# Substitutions in a nanobody against a DinB-like protein

The target is a DinB-like domain-containing protein from Anaerolineae, possibly a single domain of a larger chain.

Target sequence: MATSKRAEDYIYRLAVDQRVIRRQLDGLQESDLFLQPQPRGNCANWVLGHIVQSRQDILRSLGLDVFWTEEEEAIYKFGSEPITSQDCPHLPLERLLNDMVRSEEMIVTRLQSITDDELDVLDDEETSLGKTINFQIWHEGYHTGQFEVLRQLSGVNDKVI

The binder is a nanobody of 121 residues, with three binding loops (CDR1, CDR2 and CDR3) carried on a framework.

Starting sequence: QVQLVESGGGLVQAGGSLRLSCAASGFTSRITWTYWYRQAPGKEREWVAAISRSGAITRYADSVKGRFTISRDNAKNTVYLQMNSLKPEDTAVYYCNVPVKGWGYSYDYYWGQGTQVTVSA

In silico complex, binder last:
């Protein structure tokens, strides 16, 4: 049981996102991950990579060491160039899924011991750590929601959620 | 932009002490954590310690826990690393690093130039 009920909720939401992501990507081929919505949009490889990159930012918020290199993060950061084919710089699906699990383990371990007092400390001049993490968790949920449409681009017509 | 200047490195005998400083200047309003890293010749960069913006939370690598203390002086925008009971294994260039929050709570991060610490037997 986490020390903070807010932290317990963050842990729960990460777990839900991770389950949804796995279900939505299950059965897809690597090439399917580069299909883009029309008239424009990011492919599933980018969206998953952006989620894992954003988890590096959660690690930073928590004062933990990040494990992606600057080069890897640059592929998927906010404002990065679109991934339009497998020829663009990217990380493979297996790597992205493994790193999602690794990041979850590191984040959850810290969140289970974090206190409400720690979450209430200002993380910058204006924002508490708790508010920062709450936004970062919302942001992951936003991108998790994109996978249903991206799965459908591959021609799969099933109901996984 | 944020600029970081480390200072306080030098040559010291094993068992001795040094205090490193990391002075931040420029656009510091969105600095969140300050980290110390070190890199010995031919080795990968190693995380050493971290302190939160307020100073309320500190974290240490196992290899330095109990010997090193990170602290900050918010009035001076300066973070310190007090290094006691130094060992030859602590010989490295020490870097400070700050993640800076941008739009959407993503981070850019900045490195100082480094300060050399050499611990002789």
């Amino acid at each position: 049981m986490a020390t903070s009920k807010r932290a317990e909720d963050y842990i729960y939401r990460l777990a839900v996102d991770q389950r949804v992501i796995r279900r939505q990507l299950d059965g897809l081929q690597e090439s399917d991950l580069f299909l883009q919505p029309q008239p424009r949009g990011n492919c599933a490889n980018w969206v998953l990579g952006h989620i894992v990159q954003s988890r590096q930012d959660i690690l930073r918020s928590l004062g933990l060491d990040v494990f992606w290199t600057e080069e890897e993060e640059a592929i998927y950061k906010f404002g990065s160039e679109p991934i339009t084919s497998q020829d663009c710089p990217h990380l493979p699906l297996e790597r992205l899924l493994n790193d999602m699990v690794r990041s979850e383990e590191m984040i959850v371990t810290r969140l289970q011991s974090i206190t409400d007092d720690e979450l209430d400390v200002l993380d910058d001049e204006e924002t508490s750590l708790g508010k920062t993490i709450n936004f970062q968790i919302w942001h992951e949920g936003y991108h998790t929601g994109q996978f249903e449409v991206l799965r459908q681009l591959s021609g799969v017509n099933d109901k996984v959620i | 932009q944020v600029q970081l200047v480390e200072s306080g490195g030098g040559l010291v005998q094993a068992g001795g002490s040094l205090r490193l400083s990391c002075a931040a200047s420029g656009f510091t309003s969105r600095i969140t954590w300050t980290y110390w890293y070190r890199q010995a010749p031919g080795k990968e960069r190693e995380w050493v310690a971290a302190i939160s913006r307020s100073g309320a939370i500190t974290r240490y690598a196992d290899s330095v826990k109990g010997r090193f203390t990170i602290s900050r002086d918010n009035a001076k925008n300066t973070v310190y690393l007090q290094m006691n009971s130094l060992k030859p294994e602590d010989t490295a260039v020490y870097y400070c690093n700050v993640p800076v929050k941008g739009w959407g709570y993503s981070y850019d991060y900045y490195w100082g130039q480094g300060t050399q610490v050499t611990v002789s037997a």

Both chains are numbered sequentially, without an antibody numbering scheme. The site on the target includes a helical stretch from D57 to L62, the loop that follows it through G63, L64 and D65, and the nearby helical residues E70 and E73. It also takes in an acidic loop containing D123, D124 and E125, and a helix bearing T132, F135 and H139.

All structures and changes in binding described here are predictions of a computational model, not experimental observations. Each mutant is made from the best design so far and compared with it.

## Y107->F

Binder Y107, in CDR3, lies against target D57 and R60 and forms a hydrogen bond with S61. Substituting phenylalanine is predicted to be beneficial, and F107 is carried forward.

The ring now packs against all three target residues, without the hydrogen bond. A hydroxyl must give up water to enter an interface, and this one may not have repaid that cost.

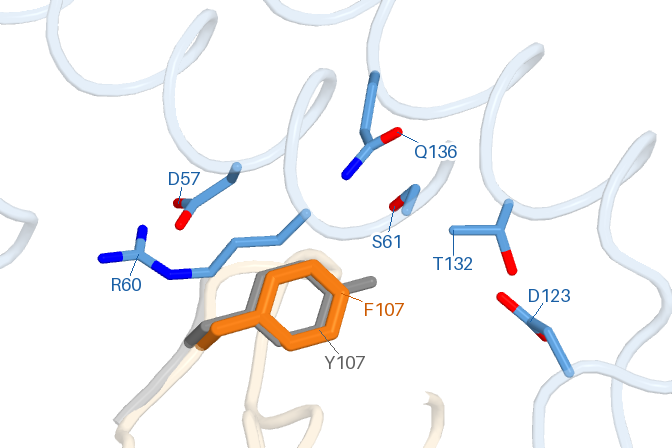
Y107->F, with the old side chain in gray, the new one in orange, and target residues, including D57, R60 and S61, in blue. The close-ups each come from a single predicted structure, whose polar contacts are dashed; the text goes by what most predictions agree on, which may be fewer bonds.

## R53->G

In CDR2, binder R53 rests on target D124 and makes a salt bridge with E125. The glycine mutant ranks far lower and is discarded.

The model no longer places the binder with confidence, so there are no reliable new contacts to describe. Losing the arginine probably removes an anchor on the acidic loop, and glycine may also make CDR2 more flexible.

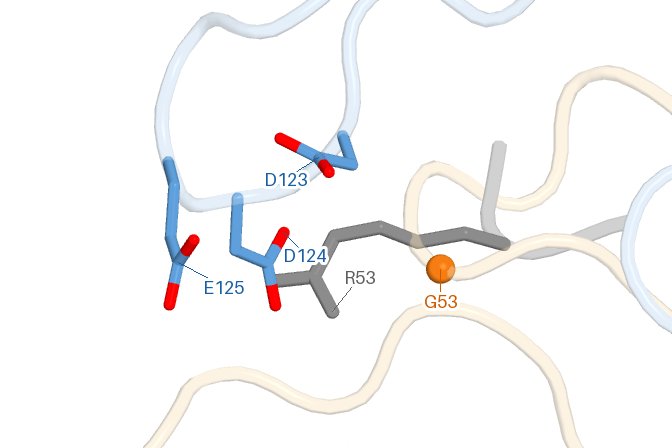
R53->G beside target D123, D124 and E125.

## P99->V

Binder P99, in CDR3, packs against target R60. Valine here is expected to help, and the mutant becomes the best design so far.

V99 touches the same arginine, but contacts change elsewhere. Binder A50, R53 and A56 gain packing against target G63, D123 and V121, respectively. Binder S29 leaves target E125, F107 leaves R60, and the Y105 backbone loses a hydrogen bond to Q136. Releasing the backbone constraint of proline may let the binder settle differently, though the local contact alone does not explain the gain.

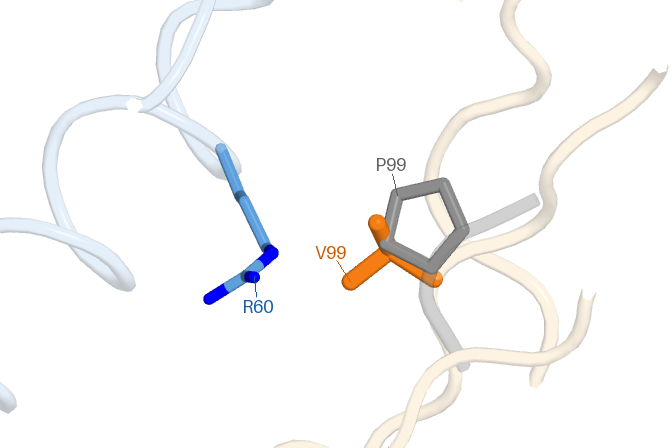
P99->V next to target R60.

## Y35->R

The ring of binder Y35, in CDR1, covers target G63, and the residue donates a hydrogen bond to the backbone of R60. With arginine in its place, the design is inferior by the score, so tyrosine stays.

R35 bonds to the backbone of target G63 and L64 instead. Binder Y37, R59 and K101 gain some packing, but Y35, A50 and R59 all lose theirs on target G63, as does W47 on D65. A glycine leaves the backbone exposed, and a flat ring probably covers that surface better than a flexible, charged chain.

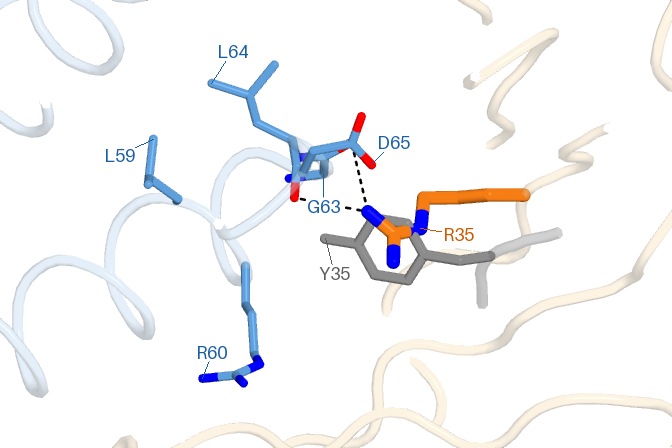
Y35->R near target R60, G63, L64 and D65.

## R53->K

Binder R53 now lies along target D123, D124 and E125, still forming its salt bridge with E125. Lysine preserves the positive charge. The substitution is predicted to be strongly deleterious and is rejected.

K53 only grazes target D124, the salt bridge is gone, and binder R59 loses contact with target L64. Together with the glycine mutant, this suggests that the position needs the reach and broad guanidinium group of arginine, since charge alone does not suffice.

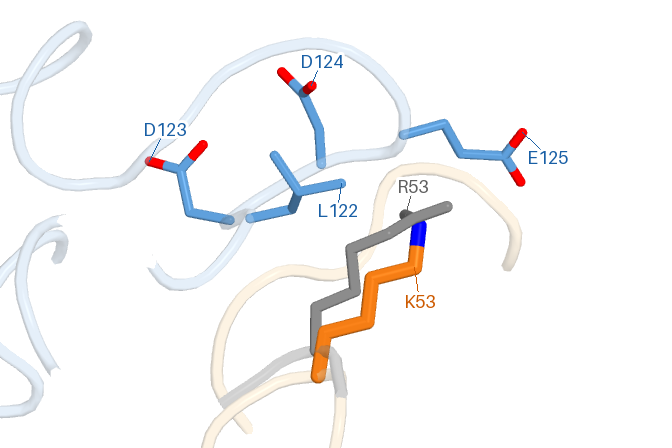
R53->K beside the target loop from L122 to E125.

## Y109->D

Binder Y109, in CDR3, packs against target R60 and E70 and forms a hydrogen bond with E73. Aspartate is expected to hurt considerably, and Y109 is retained.

D109 makes a salt bridge with target R60, but it also sits close to the negative charge of E73. Other contacts shift, with binder R30 and R53 gaining salt bridges to the acidic loop while A50 and R59 leave target G63. Repulsion and the loss of the ring's packing probably outweigh the new ion pairs.

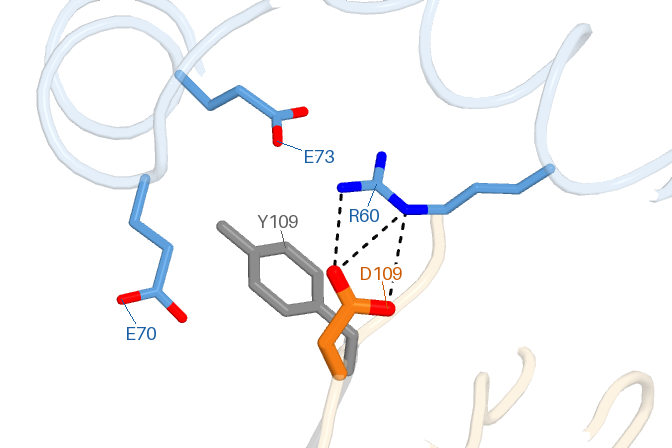
Y109->D among target R60, E70 and E73.

## S52->L

Binder S52, in CDR2, has no consistent contact with the target. The leucine mutant ranks higher and takes over as the best design so far.

L52 reaches target V121 and D123, and binder F107 regains its packing against target R60. The larger, nonpolar side chain appears to fill space that serine leaves empty, with valine offering a hydrophobic partner beside the acidic residues.

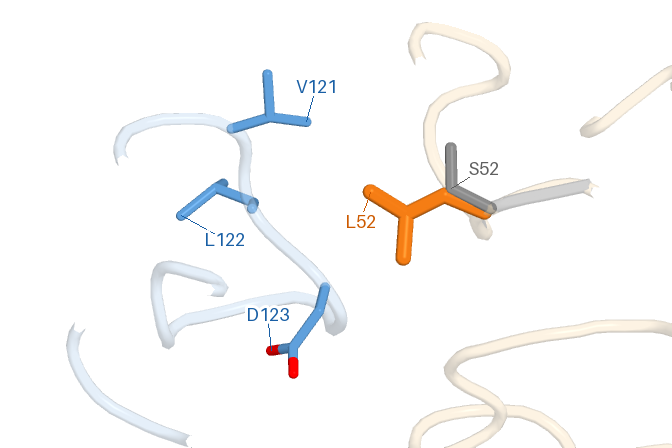
S52->L near target V121, L122 and D123.

## I31->T

In CDR1, binder I31 makes only glancing contact with target D123 and D124. Threonine is predicted to be helpful and is kept.

T31 is just as peripheral, but its neighbors change. Binder S29 packs against target E125 and forms a backbone-to-backbone hydrogen bond with it. Binder T32 trades packing on target D123 for a hydrogen bond to its backbone, while R53 loses packing on D124. The benefit is probably indirect, arising from how CDR1 lies against the acidic loop.

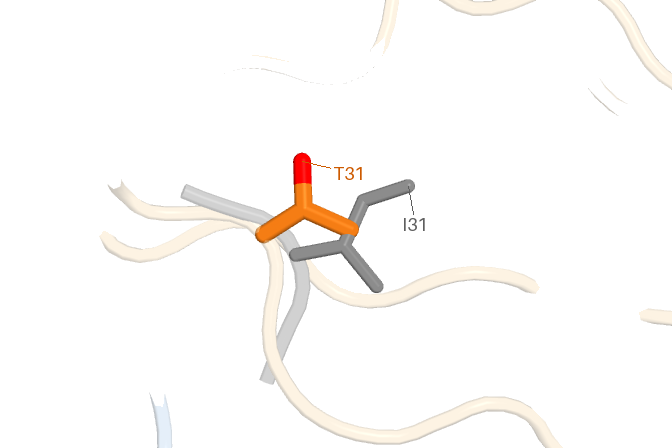
I31->T, with no target residue close enough to be drawn.

## T32->R

Binder T32 forms that hydrogen bond to the backbone of target D123. Its replacement by arginine is predicted to be very harmful, so threonine remains.

R32 packs against D123 and forms a salt bridge with it, and binder R53 and K101 gain salt bridges to target D124 and E125. However, the T32 hydrogen bond disappears, binder S29 loses both its contacts with E125, and L52 loses D123. The long side chain seems to disrupt a close fit that added charge pairs cannot replace.

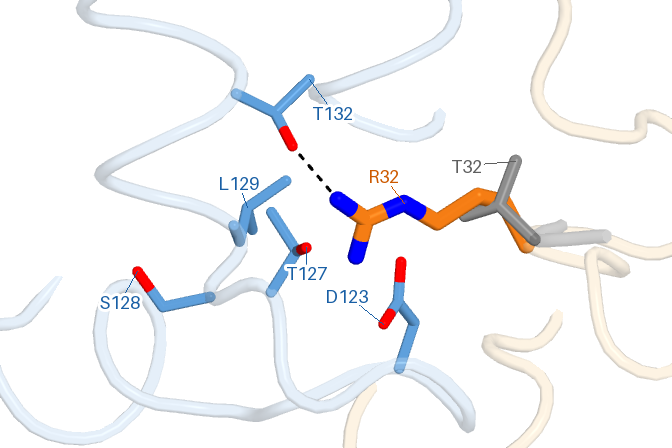
T32->R near target D123, T127, L129 and T132.

## L52->S

Binder L52 packs against target V121 and D123. Restoring the original serine, now in the presence of T31, gives a mutant that is far inferior by the score. Leucine stays.

S52 again has no steady partner. The hydrogen bonds from binder T32 to target D123 and from binder Y37 to target D65 are also lost. This supports the inference that leucine steadies the wider interface as well as supplying its own contacts.

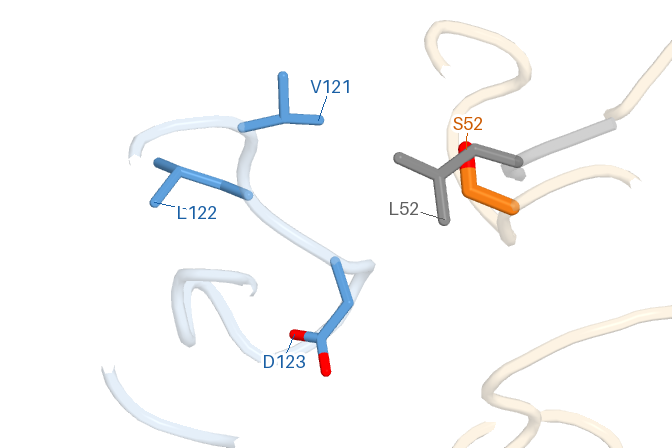
L52->S near target V121, L122 and D123.

## Y105->W

Binder Y105, in CDR3, now rests against target F135 and H139. Tryptophan is predicted to be neutral and is not adopted.

W105 keeps both contacts and adds target W138. The aromatic patch evidently accommodates a larger ring, but the extra contact brings no clear predicted advantage.

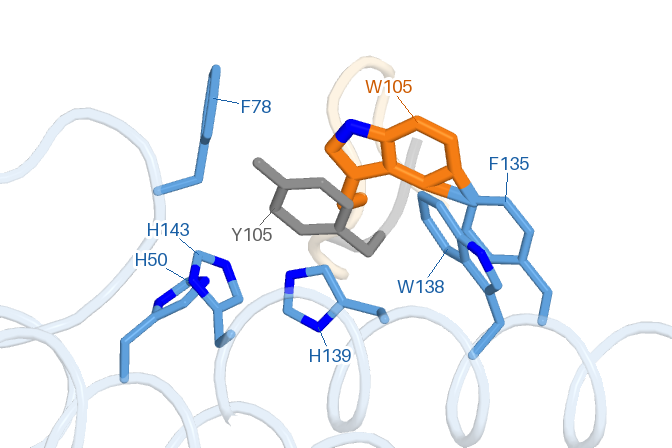
Y105->W near target F135, W138 and H139.

## A56->V

Binder A56, in CDR2, touches target V121. The valine mutant ranks about the same, and alanine is retained.

V56 touches that same residue and finds no other partner. Either small nonpolar side chain appears adequate for this contact.

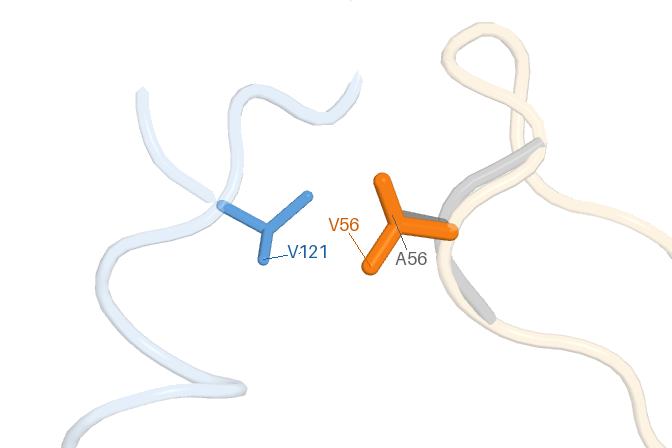
A56->V next to target V121.

## R59->L

Binder R59, in CDR2, packs against target G63 and L64, with its positive charge close to that of target R110. Leucine is predicted to be harmless but no improvement, so R59 stays.

L59 removes the like-charge pairing and keeps the G63 contact, but loses L64. Binder W47 gains a hydrogen bond to the backbone of G63. These gains and losses may roughly cancel.

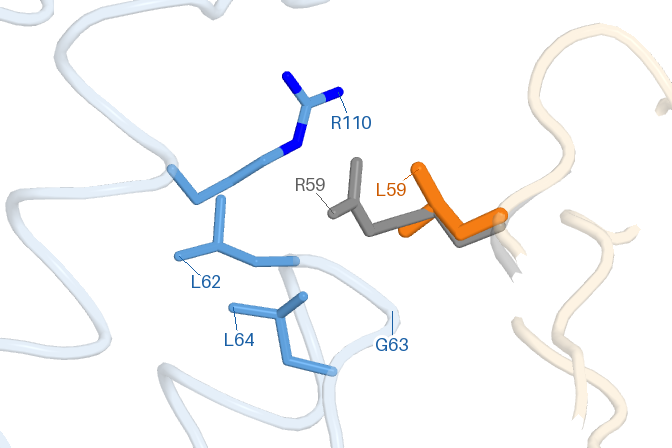
R59->L near target G63, L64 and R110.

## Y105->L

The ring of binder Y105 still lies on target F135 and H139. Leucine is expected neither to help nor to hurt, and the best design so far is unchanged.

L105 packs against target F78 instead, and binder R45, in the framework, gains a salt bridge with target E70. Since tyrosine, tryptophan and leucine fare alike, this position probably tolerates various bulky side chains, with several hydrophobic partners available.

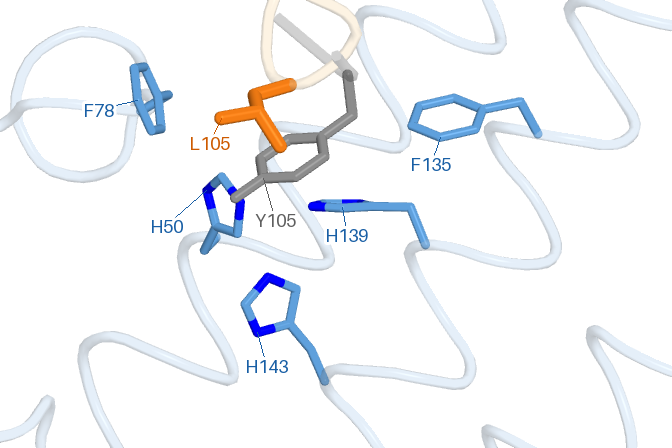
Y105->L near target F78, F135 and H139.

## F107->W

Binder F107 packs against target D57 and R60, while its backbone forms hydrogen bonds with D57 and K77. The tryptophan mutant ranks about level with it and is not carried forward.

W107 preserves the backbone bonds and the D57 packing, but exchanges R60 for target T132 and Q136. Binder S106 gains contacts with target Q53 and K77. The larger ring seems to swap one adequate arrangement for another.

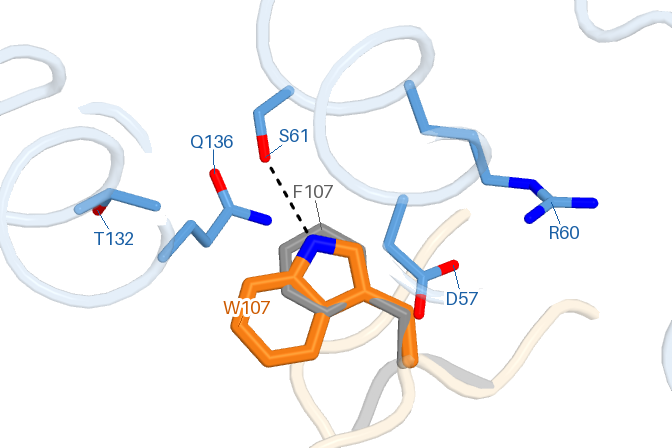
F107->W among target D57, R60, T132 and Q136.

## The resulting design

The best design overall combines Y107->F, P99->V, S52->L and I31->T. It ranks far higher than the starting nanobody, and its interface is predicted with confidence.

Final sequence: QVQLVESGGGLVQAGGSLRLSCAASGFTSRTTWTYWYRQAPGKEREWVAAILRSGAITRYADSVKGRFTISRDNAKNTVYLQMNSLKPEDTAVYYCNVVVKGWGYSFDYYWGQGTQVTVSA

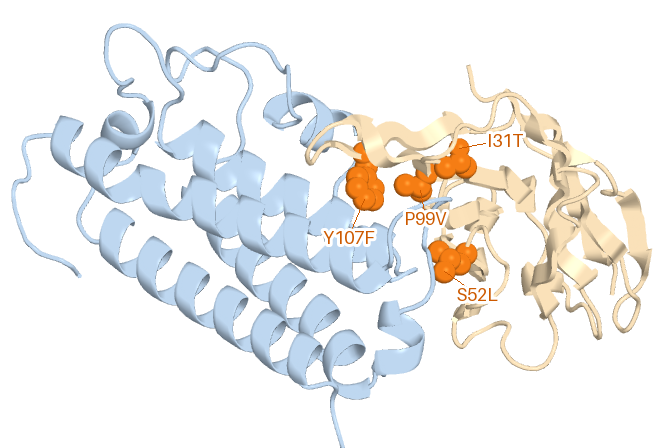
The final complex, with the target in pale blue, the binder in pale orange, and side chains that differ from the start as orange spheres.

## What this target wants from a binder

At the target's acidic loop, the predictions favor arginine at binder position 53 to pair with E125, and leucine at 52 to pack on V121 and D123. They also favor threonine at 31 and 32, which appears to let CDR1 bond to the loop's backbone. Binder K101 pairs with target D123 and D124, although its importance is untested.

Around target R60 and G63, the predictions favor tyrosine at binder positions 35 and 109, valine at 99, and phenylalanine or tryptophan at 107. Binder W33 and the framework residues Y37, W47 and W111 make further modelled contacts, also untested. Positions 56, 59 and 105 tolerate the hydrophobic alternatives tried, without gain.

The changes to avoid, according to the model, are glycine or lysine at 53, serine at 52, arginine at 32 or 35, and aspartate at 109 beside target E73. Even on this acidic surface, a new salt bridge is not expected to help when it comes at the cost of close packing and hydrogen bonds.